# Fitting a minibinder to a winged helix-turn-helix regulator

This site on a bacterial winged helix-turn-helix transcriptional regulator poses a mixed chemical problem. Its helices offer leucine, isoleucine and phenylalanine, with acidic and polar groups close by. A binder has to cover the oily surface without stranding those groups away from water.

The structures and binding effects described here are computed predictions, not measurements.

Target sequence: MASALPADEVETLAQTFKALADETRLKILWALEKREMCVCDLAAMLGLTESAVSHQLRLLRNLQLVSNRRNGVVLYYRLTDNHVSQLINITLEHLRD

Starting binder, 63 residues: SNRRKFRRQIRGPFRGIARRQVRRIVERRGSNVSDEEFDNLVEAYTEFLTDRYMDLVDEIEDD

Computed backbone of the complex, before any changes:
Amino acid sequence: MASALPADEVETLAQTFKALADETRLKILWALEKREMCVCDLAAMLGLTESAVSHQLRLLRNLQLVSNRRNGVVLYYRLTDNHVSQLINITLEHLRD
Amino acid sequence: SNRRKFRRQIRGPFRGIARRQVRRIVERRGSNVSDEEFDNLVEAYTEFLTDRYMDLVDEIEDD
Repeated sequence: MASALPADEVETLAQTFKALADETRLKILWALEKREMCVCDLAAMLGLTESAVSHQLRLLRNLQLVSNRRNGVVLYYRLTDNHVSQLINITLEHLRD
Repeated sequence: SNRRKFRRQIRGPFRGIARRQVRRIVERRGSNVSDEEFDNLVEAYTEFLTDRYMDLVDEIEDD
């Protein structure tokens, strides 16, 4: 138990963790494991509005789970590091068992 | 069991994720956190993340 943190600090850190346990955000992370994608690609693939996807990507980027790069006027998103990718791959393998 | 094996497999990646997030939070606060306190925070968040993720995967498998 992390006894050194106030209760409101623990709640703030728990919000960070909820990004990984959210179904929509997990679907976005699963999509990005395959390739870099822009907001429009993700929205079309997931059946969501671009506004909804953009909001989720902002949350994921603030948590450093995804990164972006600009190519012209378009932002492409990818998984930030291999820990997120490993998590996605392990999960996919488990679900196929 | 497969569930226990899966939980064991995802803990490593979650420790990496938790470590990065805990470091950012500590740095943003400007806190003087000992190495032991830091490690304890990382382990606590690793277990929290792992448990929350298992709940989500369990719900997916129930569909």

Edited positions belong to the binder: those up to 29 lie in its first helix, and those from 41 onward in its second. Each candidate is built on and compared with the incumbent, the best design so far.

## Candidate 1: what follows R to A at position 20 and V to T at position 57?

R20 forms a salt bridge with target D81 and hydrogen-bonds to the backbone of target Q64. V57 grazes target T91, H94 and L95.

Prediction: The modelled interaction gets weaker, and no reliable pose emerges. Losing the salt bridge is a plausible cause, though T57 may contribute.

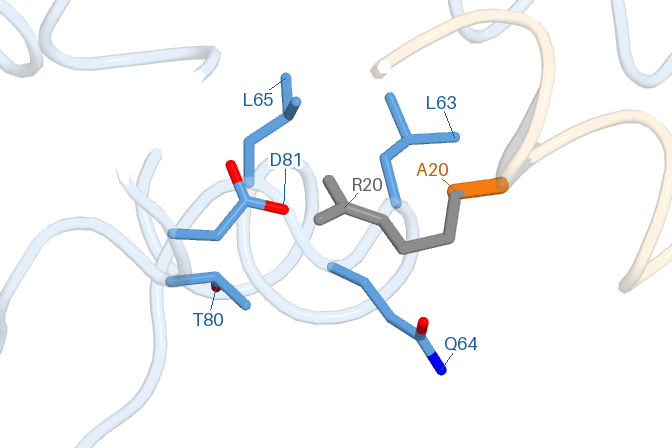
R to A at position 20 near target Q64 and D81, with the old side chain gray, the new one orange and target residues blue. Only one of the repeated predictions is pictured each time, with dashes for its possible hydrogen bonds; some don't hold up in repeat predictions, and the text doesn't count them.

## Candidate 2: how does Y to H at position 45 fare?

Y45 rests against target L5, L13 and F17.

Prediction: The modelled interaction strengthens, making this the incumbent. H45 only brushes target A14, so the contacts do not explain the gain.

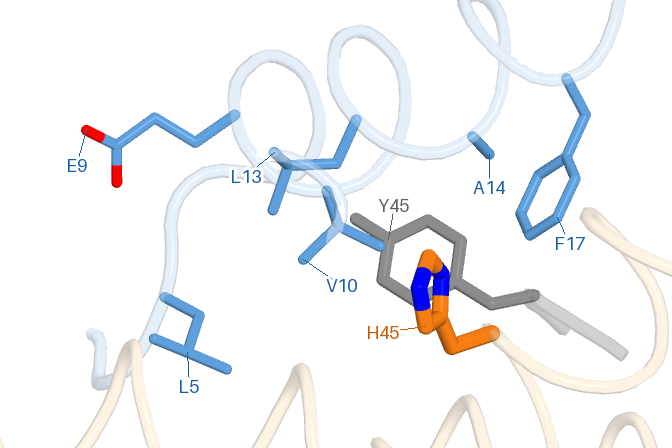
Y to H at position 45, with target L5, L13, A14 and F17.

## Candidate 3: what about R to M at position 24 and L to I at position 41?

R24 lies against target Q64, and L41 against target L5.

Prediction: The modelled interaction holds level, and the incumbent stays. Both replacements keep those partners, although binder R20 loses its backbone hydrogen bond. Position 24 apparently can do without a charge.

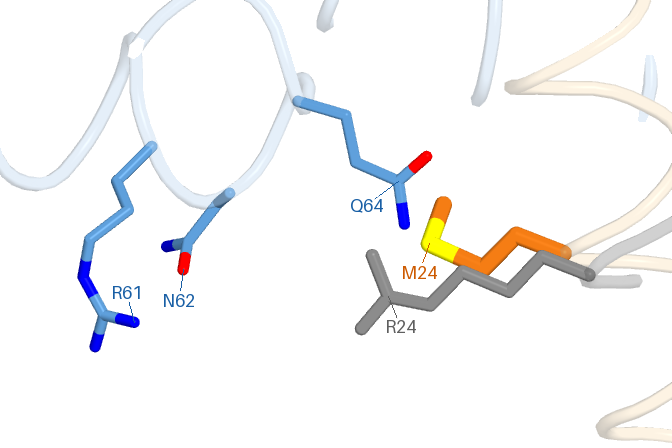
R to M at position 24, beside target Q64.

## Candidate 4: what comes of I to L at position 17 and S to F at position 31?

I17 touches target H83 and V84. S31, in the binder's loop, has no lasting target contact.

Prediction: The pair weakens the modelled interaction. L17 keeps only H83, F31 finds no steady partner, and binder R29 leaves target P6. Isoleucine's branching may fit better, but the loop edit could also matter.

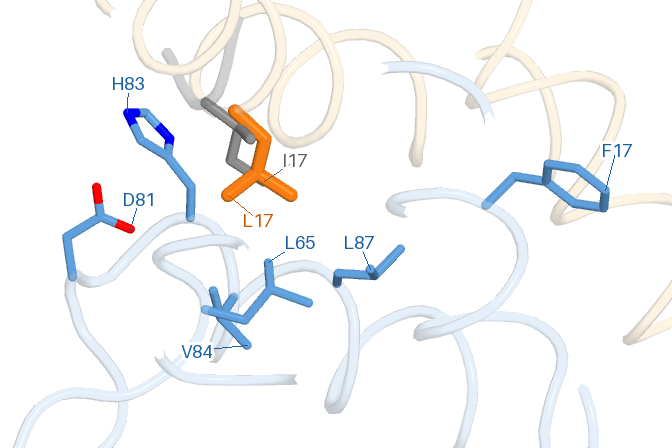
I to L at position 17, with target H83 and V84.

## Candidate 5: what does L to Y at position 56 do?

L56 sits against target A21.

Prediction: The modelled interaction is essentially unchanged, so the edit is set aside. Y56 still touches A21. Binder Y53 gains target F17 while R20 loses its backbone hydrogen bond, and the larger ring seems merely tolerated here.

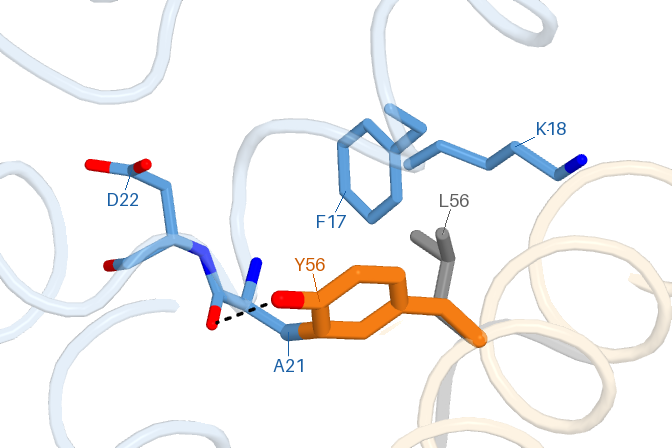
L to Y at position 56, near target F17 and A21.

## Candidate 6: how do R to K at position 29 and Y to K at position 53 fare?

R29 touches target P6 and pairs with target E9. Y53 covers target L87 and T91, hydrogen-bonding to the latter.

Prediction: The modelled interaction gets much weaker, without a dependable pose. K29 preserves the charge, so suspicion falls more on K53, which swaps a ring for a charge beside oily surface.

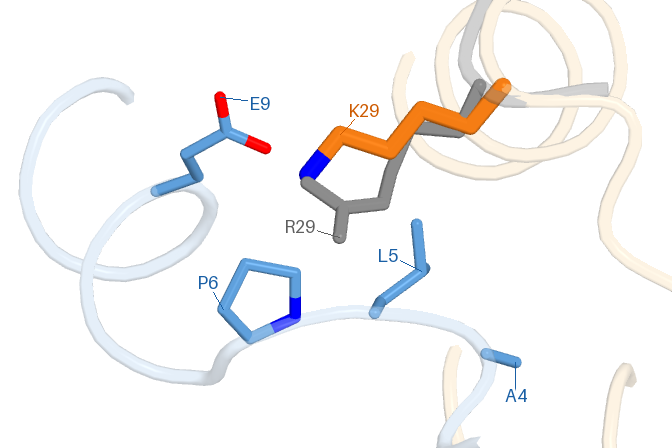
R to K at position 29, laid onto the earlier design's pose near target P6 and E9.

## Candidate 7: what happens with R to I at position 24?

R24 leans on target Q64.

Prediction: A weaker modelled interaction results. I24 keeps Q64 and binder H45 gains target L5, but binder Q21 loses its hydrogen bond to the backbone of target L63. Since methionine was tolerated, the trouble may be isoleucine's short, branched shape.

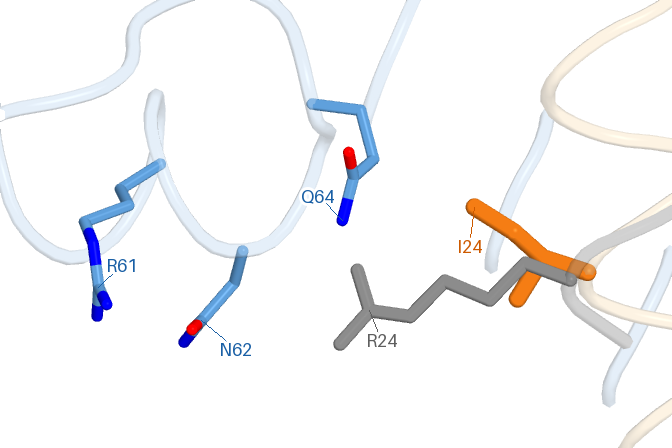
R to I at position 24, with target N62 and Q64.

## Candidate 8: what about L to A at position 49?

L49 meets target F17.

Prediction: Little changes in the modelled interaction, and the incumbent remains. Alanine still reaches F17, which may be enough, although binder R20 again loses its backbone hydrogen bond.

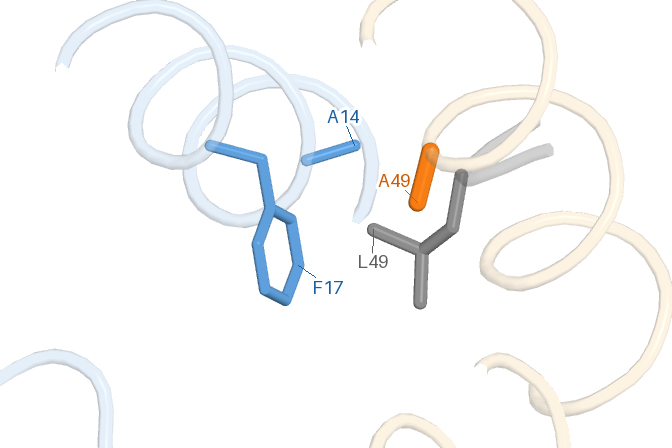
L to A at position 49, near target A14 and F17.

## Candidate 9: what follows R to E at position 20 and I to A at position 60?

R20 engages target Q64 and D81, while I60 skims target L95.

Prediction: The modelled interaction weakens sharply. Neither new residue holds a steady contact, and binder I25 loses target L13. Glutamate probably repels D81, though the smaller A60 may add to the loss.

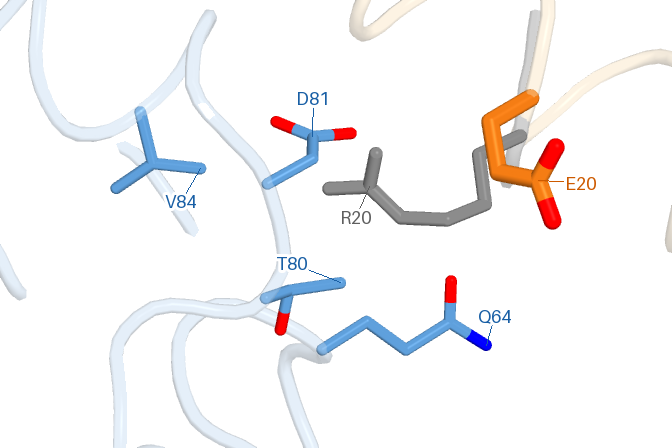
R to E at position 20, with target Q64 and D81.

## Candidate 10: what comes of P to A at position 13 and Y to N at position 53?

P13 nestles against target H83, Q86 and L87. Y53 contacts target L87 and hydrogen-bonds to target T91.

Prediction: The modelled interaction is far weaker, and its pose is uncertain. Both edits remove carbon surface beside L87, so either could be responsible.

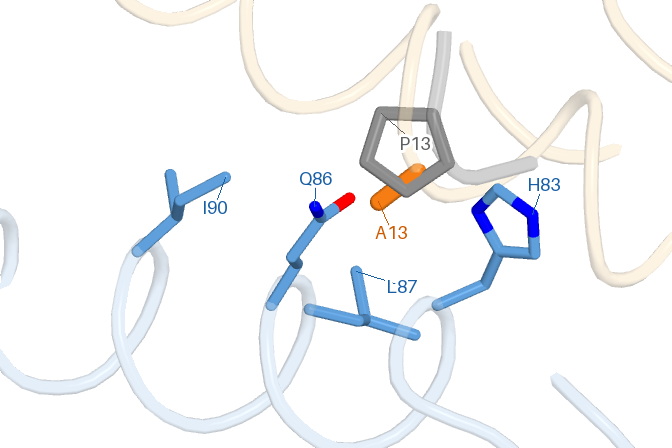
P to A at position 13, with target H83, Q86 and L87.

## Candidate 11: what does F to G at position 48 do?

F48 rests on target A14.

Prediction: The modelled interaction stays about the same, and the edit is not kept. G48 just grazes target F17, suggesting that the ring contributes little in this design.

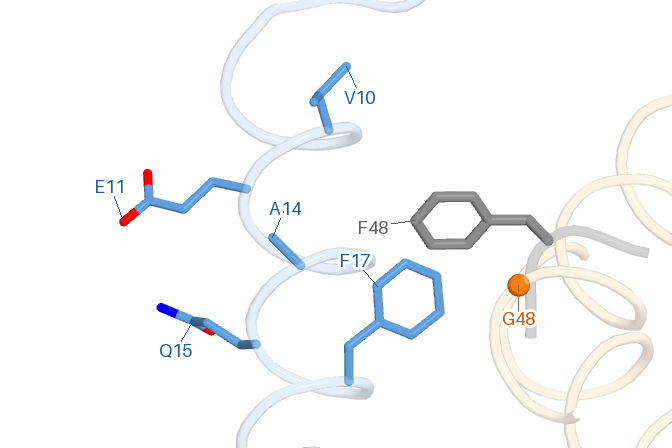
F to G at position 48, near target A14 and F17.

## Candidate 12: how do Y to W at position 53 and E to L at position 61 fare?

Y53 lies on target L87 and T91, with a hydrogen bond to T91. E61 hydrogen-bonds to target H94 and touches target L95.

Prediction: The modelled interaction gets stronger, and both edits enter the incumbent. W53 keeps tyrosine's contacts and adds target F17, L26 and I88. L61 retains only L95, and binder Q21 gains target L13. Tryptophan plausibly fills more of the hydrophobic patch while still donating a hydrogen bond, but its share of the gain is not isolated.

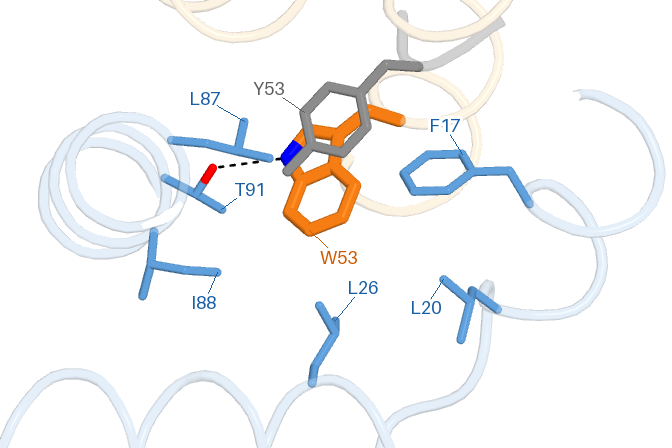
Y to W at position 53, among target F17, L26, L87, I88 and T91.

## Candidate 13: what happens with L to M at position 41 and L to Y at position 56?

L41 now touches target P6, and L56 touches target A21 and L26.

Prediction: The modelled interaction becomes much stronger, giving a new incumbent. The pose shifts: M41 meets target E9, and Y56 adds target F17. Binder Q21 and I25 reach target T12, and binder R29 pairs with target D8, while contacts elsewhere with target L13, F17 and L65 lapse. Y56 alone was neutral earlier, so the gain may depend on M41 or the neighboring W53.

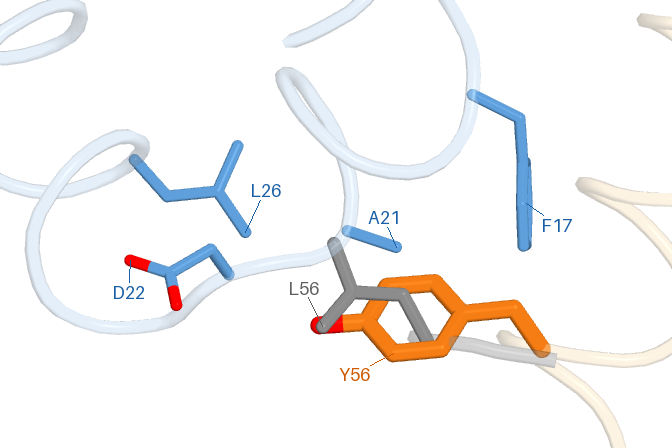
L to Y at position 56, with target F17, A21 and L26.

## Candidate 14: what about F to R at position 48?

F48 now lies against target L13.

Prediction: Strength falls steeply in the modelled interaction. R48 still touches L13, but binder H45 loses a hydrogen bond to target E9, and binder L49 leaves target F17. Glycine was tolerated in the earlier pose, so a bulky charge disturbing its neighbors may matter more than the missing ring.

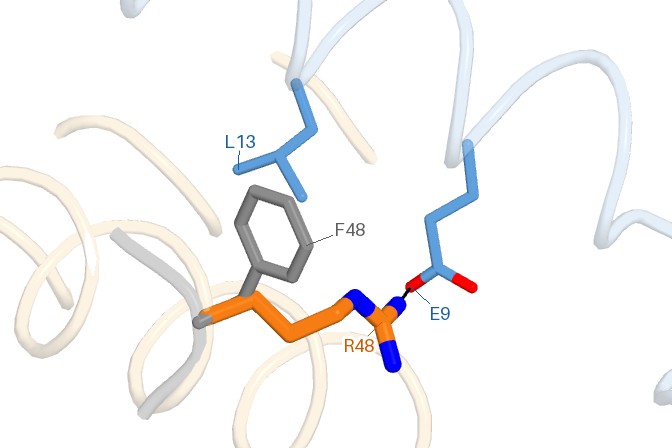
F to R at position 48, near target E9 and L13.

## Candidate 15: what follows R to H at position 20 and R to Y at position 52?

R20 touches target Q64 and forms its salt bridge with target D81. R52 lies along target F17.

Prediction: The modelled interaction ends up much weaker. H20 offers D81 only a hydrogen bond. Y52 keeps F17, but binder L49 loses it and Y56 loses target L26. Lost charge pairing and crowding are both possible causes.

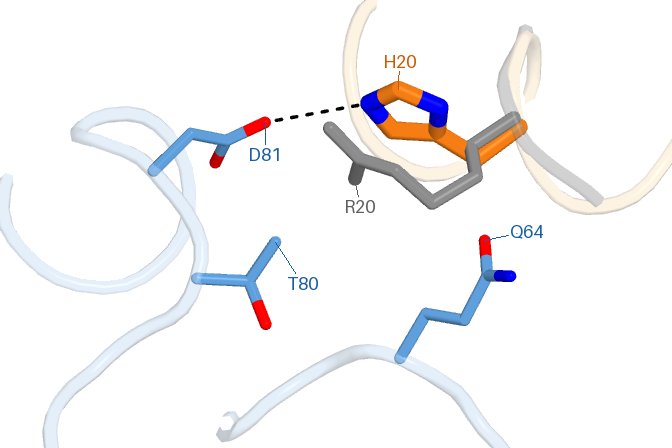
R to H at position 20, with target Q64 and D81.

## Candidate 16: what does Q to Y at position 21 do?

Q21 touches target T12 and hydrogen-bonds to the backbone of target L63.

Prediction: This greatly weakens the modelled interaction. Y21 keeps T12 but loses the hydrogen bond. Despite gains elsewhere, binder I25 leaves T12 and L49 leaves target F17. A rigid ring probably cannot fit where the slender amide does.

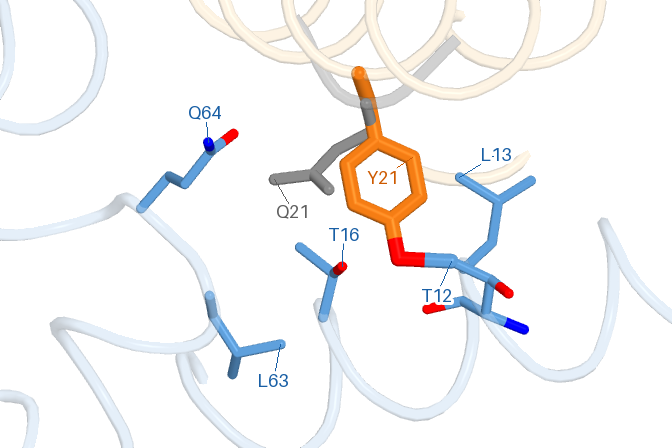
Q to Y at position 21, near target T12 and L63.

## Candidate 17: how do Q to I at position 9 and R to N at position 20 fare?

Q9 rests on target I90, and R20 engages target Q64 and D81.

Prediction: The modelled interaction weakens. I9 keeps I90, while N20 loses Q64 and only hydrogen-bonds to D81. A neutral donor seems a poor substitute for arginine, although I9 is not tested alone.

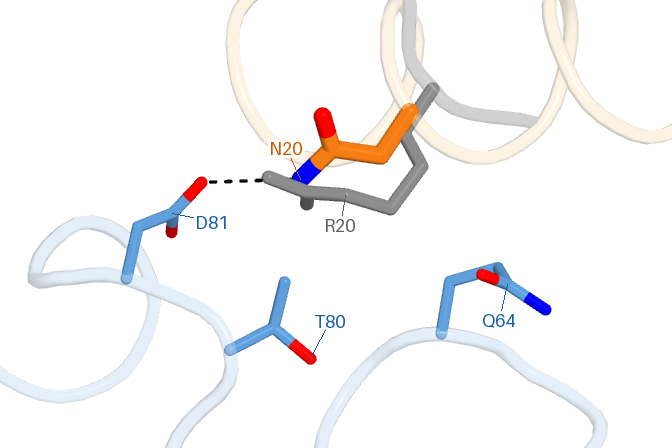
R to N at position 20, with target Q64 and D81.

## Candidate 18: what comes of R to P at position 23 and H to L at position 45?

R23 has no consistent target partner. H45 touches target E9 and L13 and hydrogen-bonds to E9.

Prediction: A much weaker modelled interaction follows. P23 has no partner either, and L45 trades histidine's contacts for target L5. Binder Q21 and I25 lose target T12. Proline may distort the first helix and leucine cannot replace the hydrogen bond, so the cause is ambiguous.

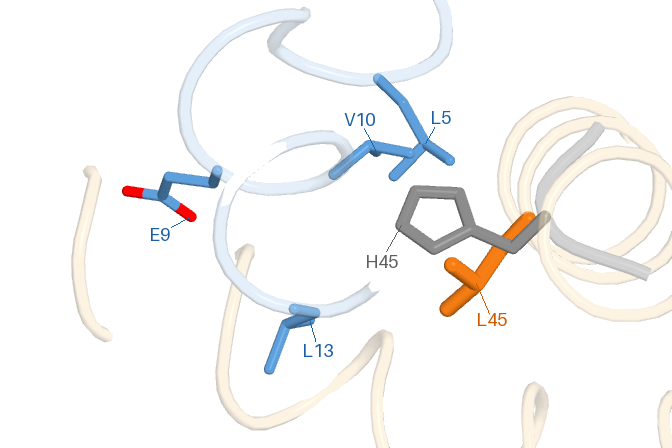
H to L at position 45, with target L5, E9 and L13.

## The resulting design

Candidate 13 is the best overall, carrying M41, H45, W53, Y56 and L61. Its interface is confidently modelled, and its predicted interaction is far stronger than the starting binder's.

Final sequence: SNRRKFRRQIRGPFRGIARRQVRRIVERRGSNVSDEEFDNMVEAHTEFLTDRWMDYVDEILDD

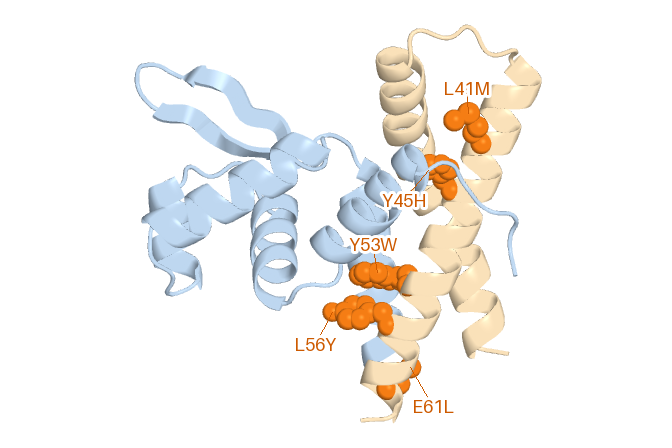
The final complex, with the target pale blue, the binder pale orange and side chains that differ from the start as orange spheres.

## What this target wants

The predictions favor large aromatics over the target's hydrophobic center. Binder W53 spans target F17, L20, A21 and L87 and hydrogen-bonds to target T91, with Y56 alongside and M41 accompanying the shifted pose. Binder F6, I10, P13, F14 and I17 cover the target helix running from H83 to H94, though most are untested.

Around that center, the models favor matched polar groups: binder R20 for target D81, R29 for D8 and E9, H45 for E9, and Q21 for the L63 backbone. Every candidate replacing R20 is predicted to be weaker, although each carries a second edit.

The single edits argue against arginine at binder position 48, tyrosine at 21 and isoleucine at 24. Paired edits caution, less firmly, against lysine or asparagine at 53 and proline at 23.